Mutating a nanobody against a cyclophilin-like protein

The target was a cyclophilin-like domain-containing protein from Bacillota.

Target sequence, possibly one domain of the protein: MKIRVTNNDLTIDYELNDSSAAKDLFSQLPITTEIKNYSDDEKIFYPKELDTSSTPSANAQAGDLGYFAPWGDVVLYYKDFGSYPGLYVLGKVINGKDNIEKLSGQVTISKLD

Starting nanobody, numbered sequentially along the chain: QVKLQQSGGGLVQPGGSLRLSCAASESVFSLSILGWYRQAPGNQRELVATINPNGYTKYADSVKGRFTISRDNAKNTVYLQMNNLEPGDTAVYYCNLKYYDRGVPPKDYWGQGTQVTVSS

This is the structural model for those sequences.
């Protein structure tokens, strides 16, 4: 499963893992939403709730796509973070890693497969 | 330190309604999971409802369709609307605030409790 995040200027592509939450995210696409900054290491957006029942915990590194179940946000990491209770990994960047930190405004998340 | 102030309990007849309120003293409310729990005498405390920062709700099966959790981030207040009350809903109700923020140790806060009594 591959996805694209774009704001008409910048594009980032991810390969999703085979987890329950990754499959749930994929099934909700396309999503048009506002990308938000959080801290100095994350870009975030809010899907409908993802099923984390068979989803691996994150050891988040730059380029990882995460899901933070307590807030219900998908996280685009552009710096290393590590682990935290309720933080899961959904996938990893395959294109546009350097665009993550620059991403802003309204984005569309869509299927590439 | 987060303080949670509850209000709105009391005595009601079966089939009646009550609205519980819980106001937080702190701005972390909007990033927190809010919940209502209840405990009847001799029982364990049980989950009634939660609402996450994204607005997603979960309910105990015993209250689905009768209870509604909601939040007002501008007032730092979580509500539980309880309709069609039954004697089995009699308990002390506790509001709960769970603060999970990446890079900060998780924090868990409880209100003082409010009695709800449903009797014929």

All structures and effects on binding described here were computed, not measured.

The first candidate carried P53V, N54S and Y56F, all in the nanobody's CDR2. P53 had rested against target W71 and N54 against target Y46, while Y56 touched and hydrogen-bonded to target E49. The candidate far outperformed the starting design in silico and became the parent for further mutation. V53 lay against target P70 and W71 and formed a main-chain hydrogen bond with P70, S54 bonded to the target backbone at W71, and F56 leaned on target K48 and E49. The unchanged binder N52 also engaged target A69 and P70. A closer fit to this target loop probably outweighed the losses, which included a salt bridge from binder K58 to target E49, though no single mutation could be credited.

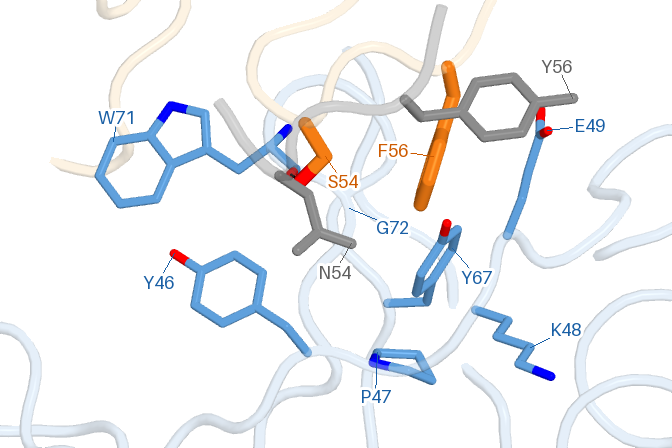
Y56F and N54S near target Y46, K48, E49 and W71, with old side chains in gray, new ones in orange and target residues in blue. These views use one predicted model apiece and draw its polar contacts as dashes; the text counts only contacts that most of the models share.

The second candidate paired S54T with R102Y in CDR3. S54 had bonded to the backbone of target W71, and R102 had sat among target Y38, F68, F81 and Y84, forming salt bridges with E42 and D73. The pair was predicted to be severely damaging. No reliable complex emerged, but tyrosine lacks the positive charge that suits those acids, which was one plausible cause.

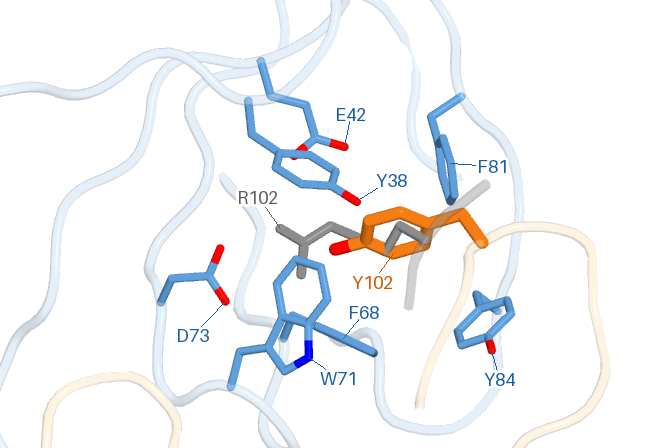
R102Y with target Y38, E42, F68 and D73.

Next came I33H in CDR1, K58S in CDR2 and Y100I in CDR3. I33 had touched target P70, K58 had only grazed target E49, and Y100 had covered target P70, Y84 and P85. By the model, this candidate was far less likely to bind than the parent. Its placement was uncertain, though a more polar residue at 33 and the loss of the ring at 100 may have spoiled the fit around target P70.

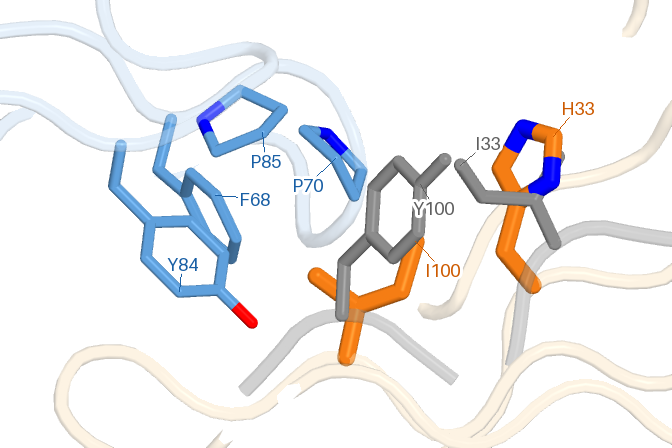
Y100I and I33H with target F68, P70, Y84 and P85.

N52S and D101Y altered two polar residues. N52 had bonded to the backbone of target A69 and touched P70, while D101 had bonded to target Y38 and Y84 and touched W71. The candidate underperformed badly in silico. Y101 still reached the same target residues, but S52 lost the bond to A69 and hardly met P70. Serine was perhaps too short, although the added bulk at 101 could also have contributed.

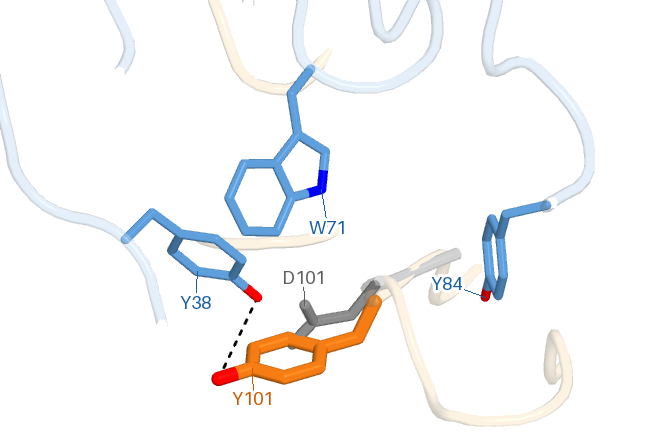
D101Y beside target Y38, W71 and Y84.

The fifth candidate combined V53M, D101F and R102I. V53 had fitted against target P70 and W71, D101 had bonded to target Y38, and R102 had paired with target E42 and D73. These mutations were predicted to diminish binding sharply, and the model found no dependable pose. Hydrophobic side chains may have been poor substitutes at a site where acids lie among the aromatic rings.

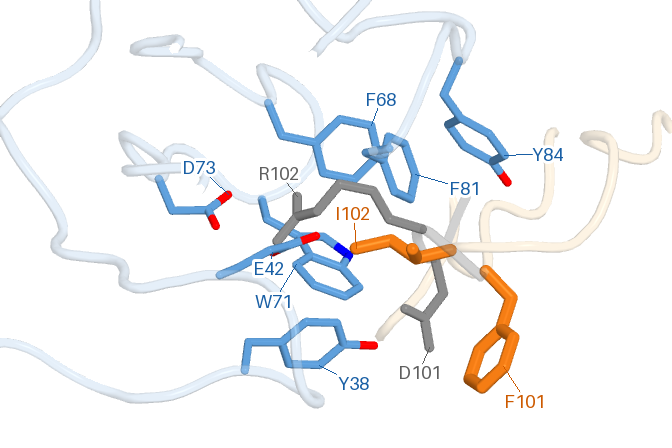
R102I and D101F with target Y38, E42, W71 and D73.

I33V and G103K followed. I33 had rested on target P70, and G103 had only brushed target F81 and Y84. The combination was predicted to boost binding, and it became the new parent. V33 kept the proline contact, while K103 gained a hydrogen bond to target S39 and a salt bridge with D41. Nearby contacts shifted too, with binder D101 now bonding to target Y38 through backbone. The added charge pair seemed the likeliest benefit, but the two mutations were not tested apart.

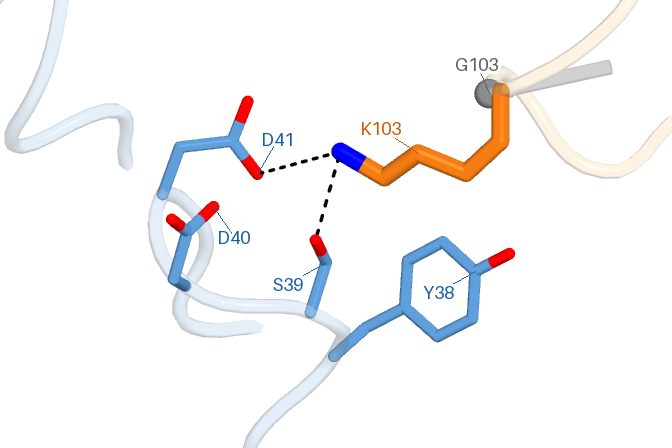
G103K beside target Y38, S39, D40 and D41.

The seventh candidate introduced N52F and Y100D. N52 had engaged target A69 and P70, and Y100 had lain against target F68, P70 and Y84. Binding became far less likely, by the model, which could not place the nanobody with confidence. Phenylalanine cannot make asparagine's side-chain hydrogen bonds, and aspartate is a poor partner for a patch of rings, so either mutation could have been responsible.

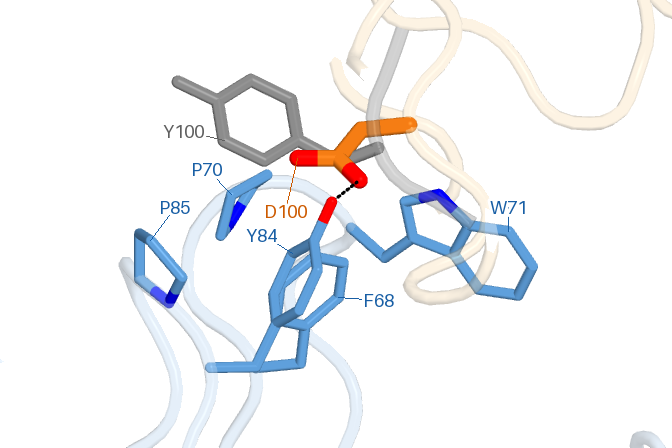
Y100D with target F68, P70, W71 and Y84.

K98D and R102K changed two basic residues in CDR3. K98 had made no lasting contact with the target, whereas R102 had bridged to target E42 and D73 amid aromatic side chains. The pair was predicted to be tolerated, with no clear gain, so the parent was retained. D98 likewise formed no stable contact, and K102 preserved the salt bridges and much of the packing. This suggested that a positive charge on a long, flexible chain mattered more than arginine itself.

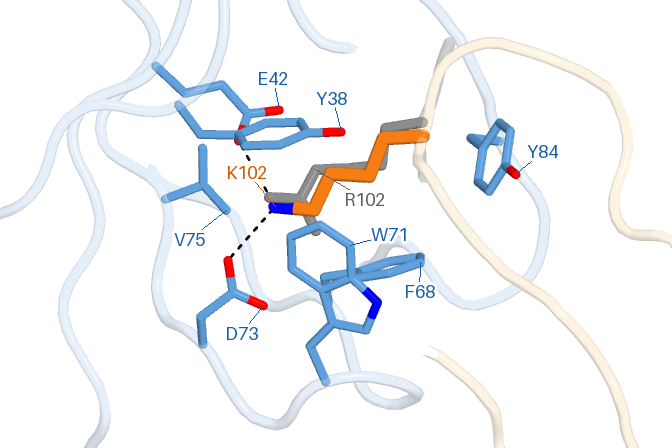
R102K among target Y38, E42, F68, W71 and D73.

The ninth candidate carried S54F and R102F. S54 had bonded to the main chain of target W71, and R102 had paired with target E42 and D73. In silico, it underperformed the parent by a wide margin and gave no trustworthy pose. A ring at 54 may have crowded the target loop, while a ring at 102 would have offered the acids no countercharge.

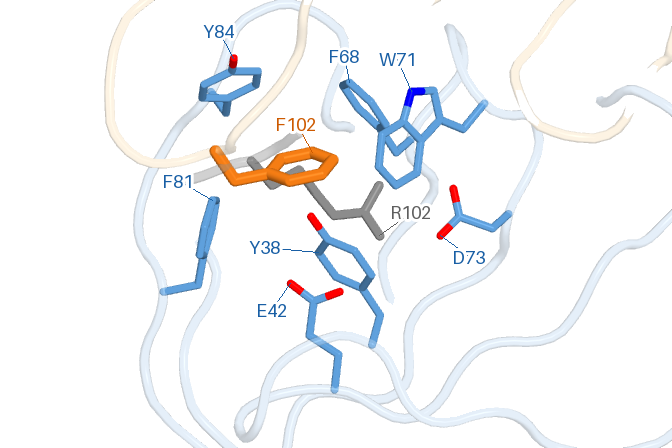
R102F with target E42, F68, D73 and Y84.

N52Y, R102N and V104W were tried together. N52 had contacted target A69 and P70, R102 had reached target E42 and D73, and V104 had made a backbone hydrogen bond to target Y84. The set was predicted to be highly damaging. With the binding geometry unresolved, the cause could only be guessed: lost reach and charge at 102, or too much bulk at 52 or 104.

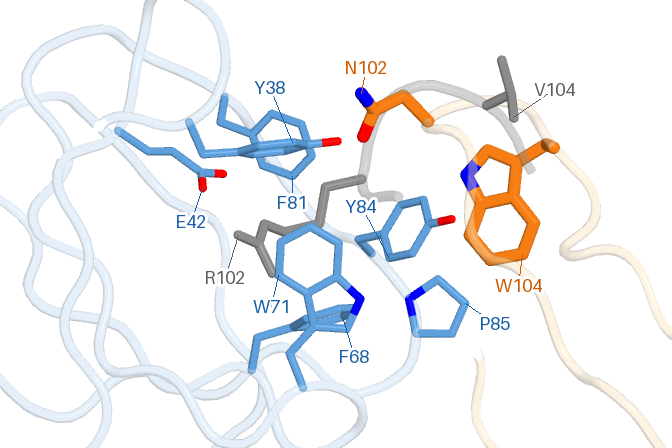
R102N and V104W, laid onto the parent's pose, near target Y38, E42, Y84 and P85.

The eleventh candidate contained Y100H and P106L. Y100 had covered target F68, P70 and Y84, and P106 had nestled against target Y84 and P85. These mutations were predicted to diminish binding. H100 retained target F68 and P70 but lost Y84, and L106 made a backbone hydrogen bond to Y84 in place of the proline's packing. Thinner coverage of that target tyrosine was a likely cost.

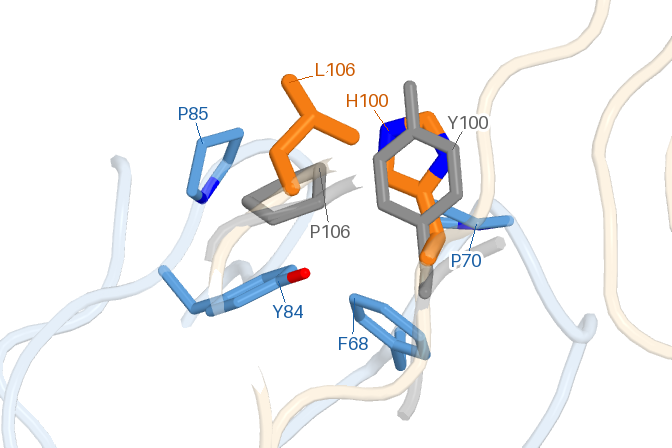
Y100H and P106L beside target F68, P70, Y84 and P85.

V53I, D101W and K103Y each added bulk. V53 had touched target P70 and W71, D101 had made backbone bonds to target Y38 and Y84, and K103 had engaged target S39 and D41. By the model, the result was much less likely to bind. Y103 hydrogen-bonded to target S39, D41 and E42, and W101 lay on target Y38. However, the salt bridge at 103 was gone, I53 no longer packed against target P70, and binder Y100 lost target Y84. The new contacts apparently did not repay those losses.

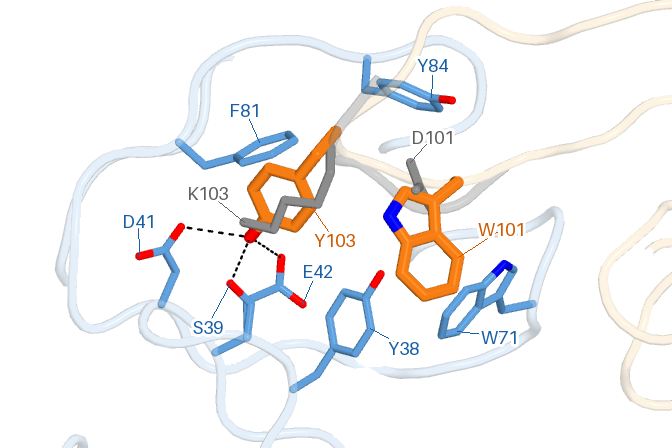
K103Y and D101W near target Y38, S39, D41 and E42.

The thirteenth candidate brought together S54N, F56I and Y100N. S54 had bonded to target W71, F56 had leaned on target K48 and E49, and Y100 had spanned target F68, P70 and Y84. It underperformed heavily in silico. N54 picked up target Y46 and P47, but I56 lost target K48 and N100 lost target Y84. The smaller side chains probably could not cover what the two rings had.

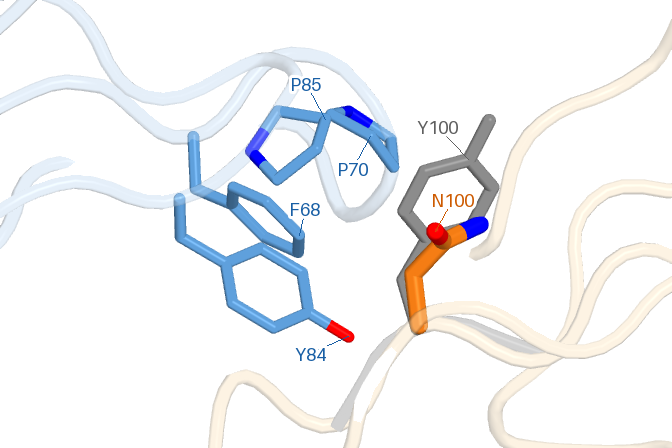
Y100N beside target F68, P70, Y84 and P85.

Another candidate combined F56V, D101V and R102Y. F56 had touched target K48 and E49, D101 had bonded to target Y38 and Y84, and R102 had paired with target E42 and D73. The mutations were predicted to diminish binding greatly. V56 kept only target E49, and V101 only target Y84. Y102 contacted target Y38, S39, D41 and F81, while binder K103 lost its bonds to S39 and D41. Losing the salt bridges of both 102 and 103 plausibly explained much of the decline.

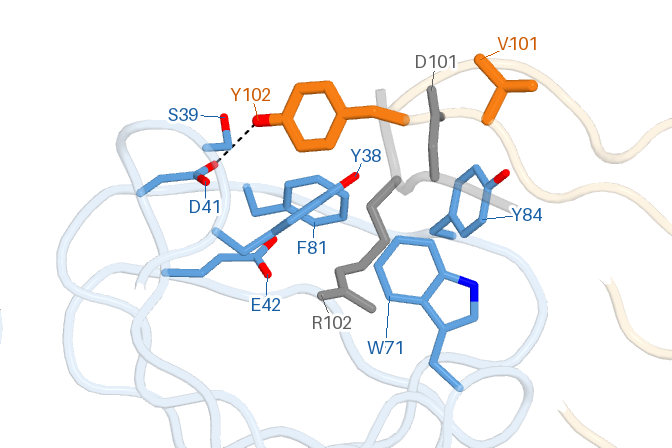
R102Y and D101V near target Y38, S39, D41 and F81.

S54I and F56K were confined to CDR2, where S54 had bonded to the backbone of target W71 and F56 had rested on target K48 and E49. This pair was predicted to be very damaging. I54 touched target Y46 instead, and K56 bonded to the backbone of target P47 without pairing with E49. Binder V33 and N52 both lost hold of target P70, suggesting that the nanobody had shifted to a poorer fit on that loop.

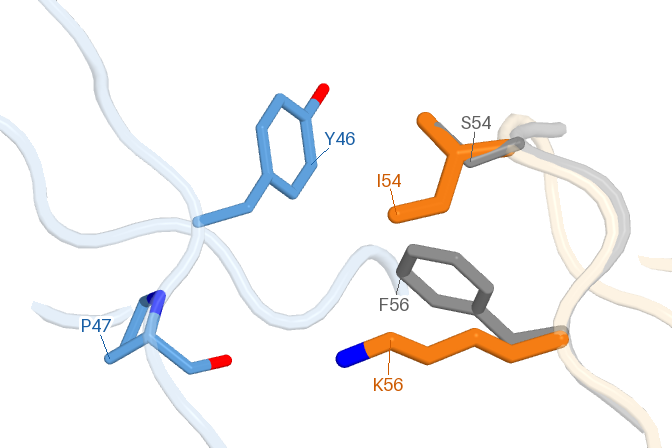
F56K and S54I near target Y46 and P47, with the parent laid onto the new pose.

The sixteenth candidate carried F56Y, a reversion to the starting residue, and V104A. F56 had lain along target K48 and E49, and V104 had made a backbone bond to target Y84. It underperformed the parent in silico. Both positions kept their contacts, and Y56 even added hydrogen bonds to target P47 and E49, so the local changes did not explain the result. Losses elsewhere may have mattered, including the salt bridge from binder K103 to target D41.

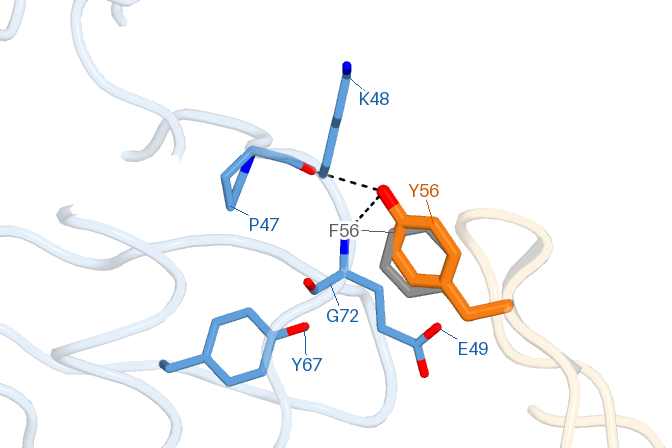
F56Y beside target P47, K48 and E49.

S54A, K98E and R102K came next. S54 had bonded to target W71, K98 had lacked a consistent partner, and R102 had bridged to target E42 and D73. By the model, this candidate was about as likely to bind as the parent, which stayed in place. K102 again held the salt bridges, E98 found no stable partner, and A54 only skimmed target W71 and G72. Small size may therefore have mattered more at 54 than hydrogen bonding.

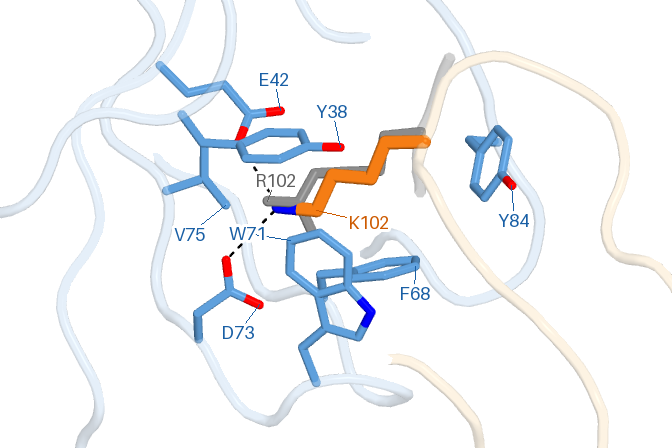
R102K among target Y38, E42, W71 and D73.

The eighteenth candidate combined L31T in CDR1 with N52K and R102F. L31 had made a backbone bond to target W71, N52 had engaged target A69 and P70, and R102 had paired with target E42 and D73. The set was predicted to diminish binding steeply, and no convincing complex was obtained. Removing the charge at 102 was again a plausible cause, as was placing a long lysine against the target loop.

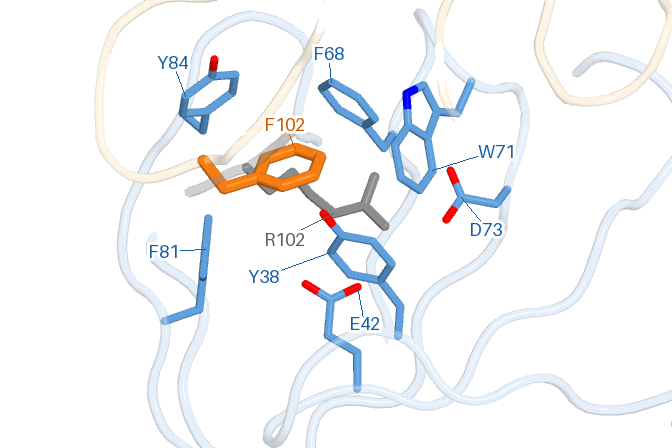
R102F with target Y38, E42, F68 and D73.

The best design overall was the sixth candidate, which carried I33V, P53V, N54S, Y56F and G103K. It far outperformed the starting nanobody in silico, and its interface was predicted with confidence.

Final sequence: QVKLQQSGGGLVQPGGSLRLSCAASESVFSLSVLGWYRQAPGNQRELVATINVSGFTKYADSVKGRFTISRDNAKNTVYLQMNNLEPGDTAVYYCNLKYYDRKVPPKDYWGQGTQVTVSS

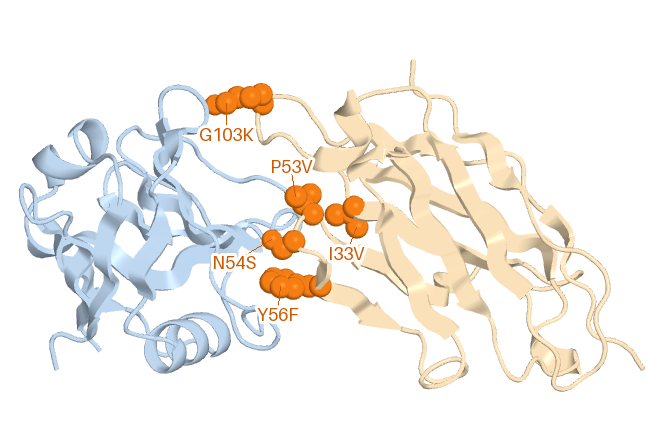
The whole final complex, with the target in pale blue, the binder in pale orange and side chains that differ from the start as orange spheres.

Overall, the predictions favored a binder that fitted closely around the target's A69 to W71 loop and brought positive charge to its acids. Because mutations always came in groups, the preferences at single positions remained inferences. Around the loop, the favored binder residues were compact: valine at 33 and 53 against target P70, asparagine at 52 to bond with the target backbone, and serine or alanine at 54. Phenylalanine at 56 covered target K48 and E49.

In CDR3, the predictions favored tyrosine at 100 over target F68, P70 and Y84, arginine or lysine at 102 for target E42 and D73, lysine at 103 for target D41, and proline at 106 against target Y84 and P85. Binder D101 and V104 supplied backbone hydrogen bonds, while position 98 accepted either charge. The model disfavored candidates with an uncharged residue at 102, a larger residue at 54, a hydrophobic or aromatic residue at 101, or a replacement for N52, F56 or Y100. Extra hydrogen bonds brought no predicted benefit when existing salt bridges were lost along the way.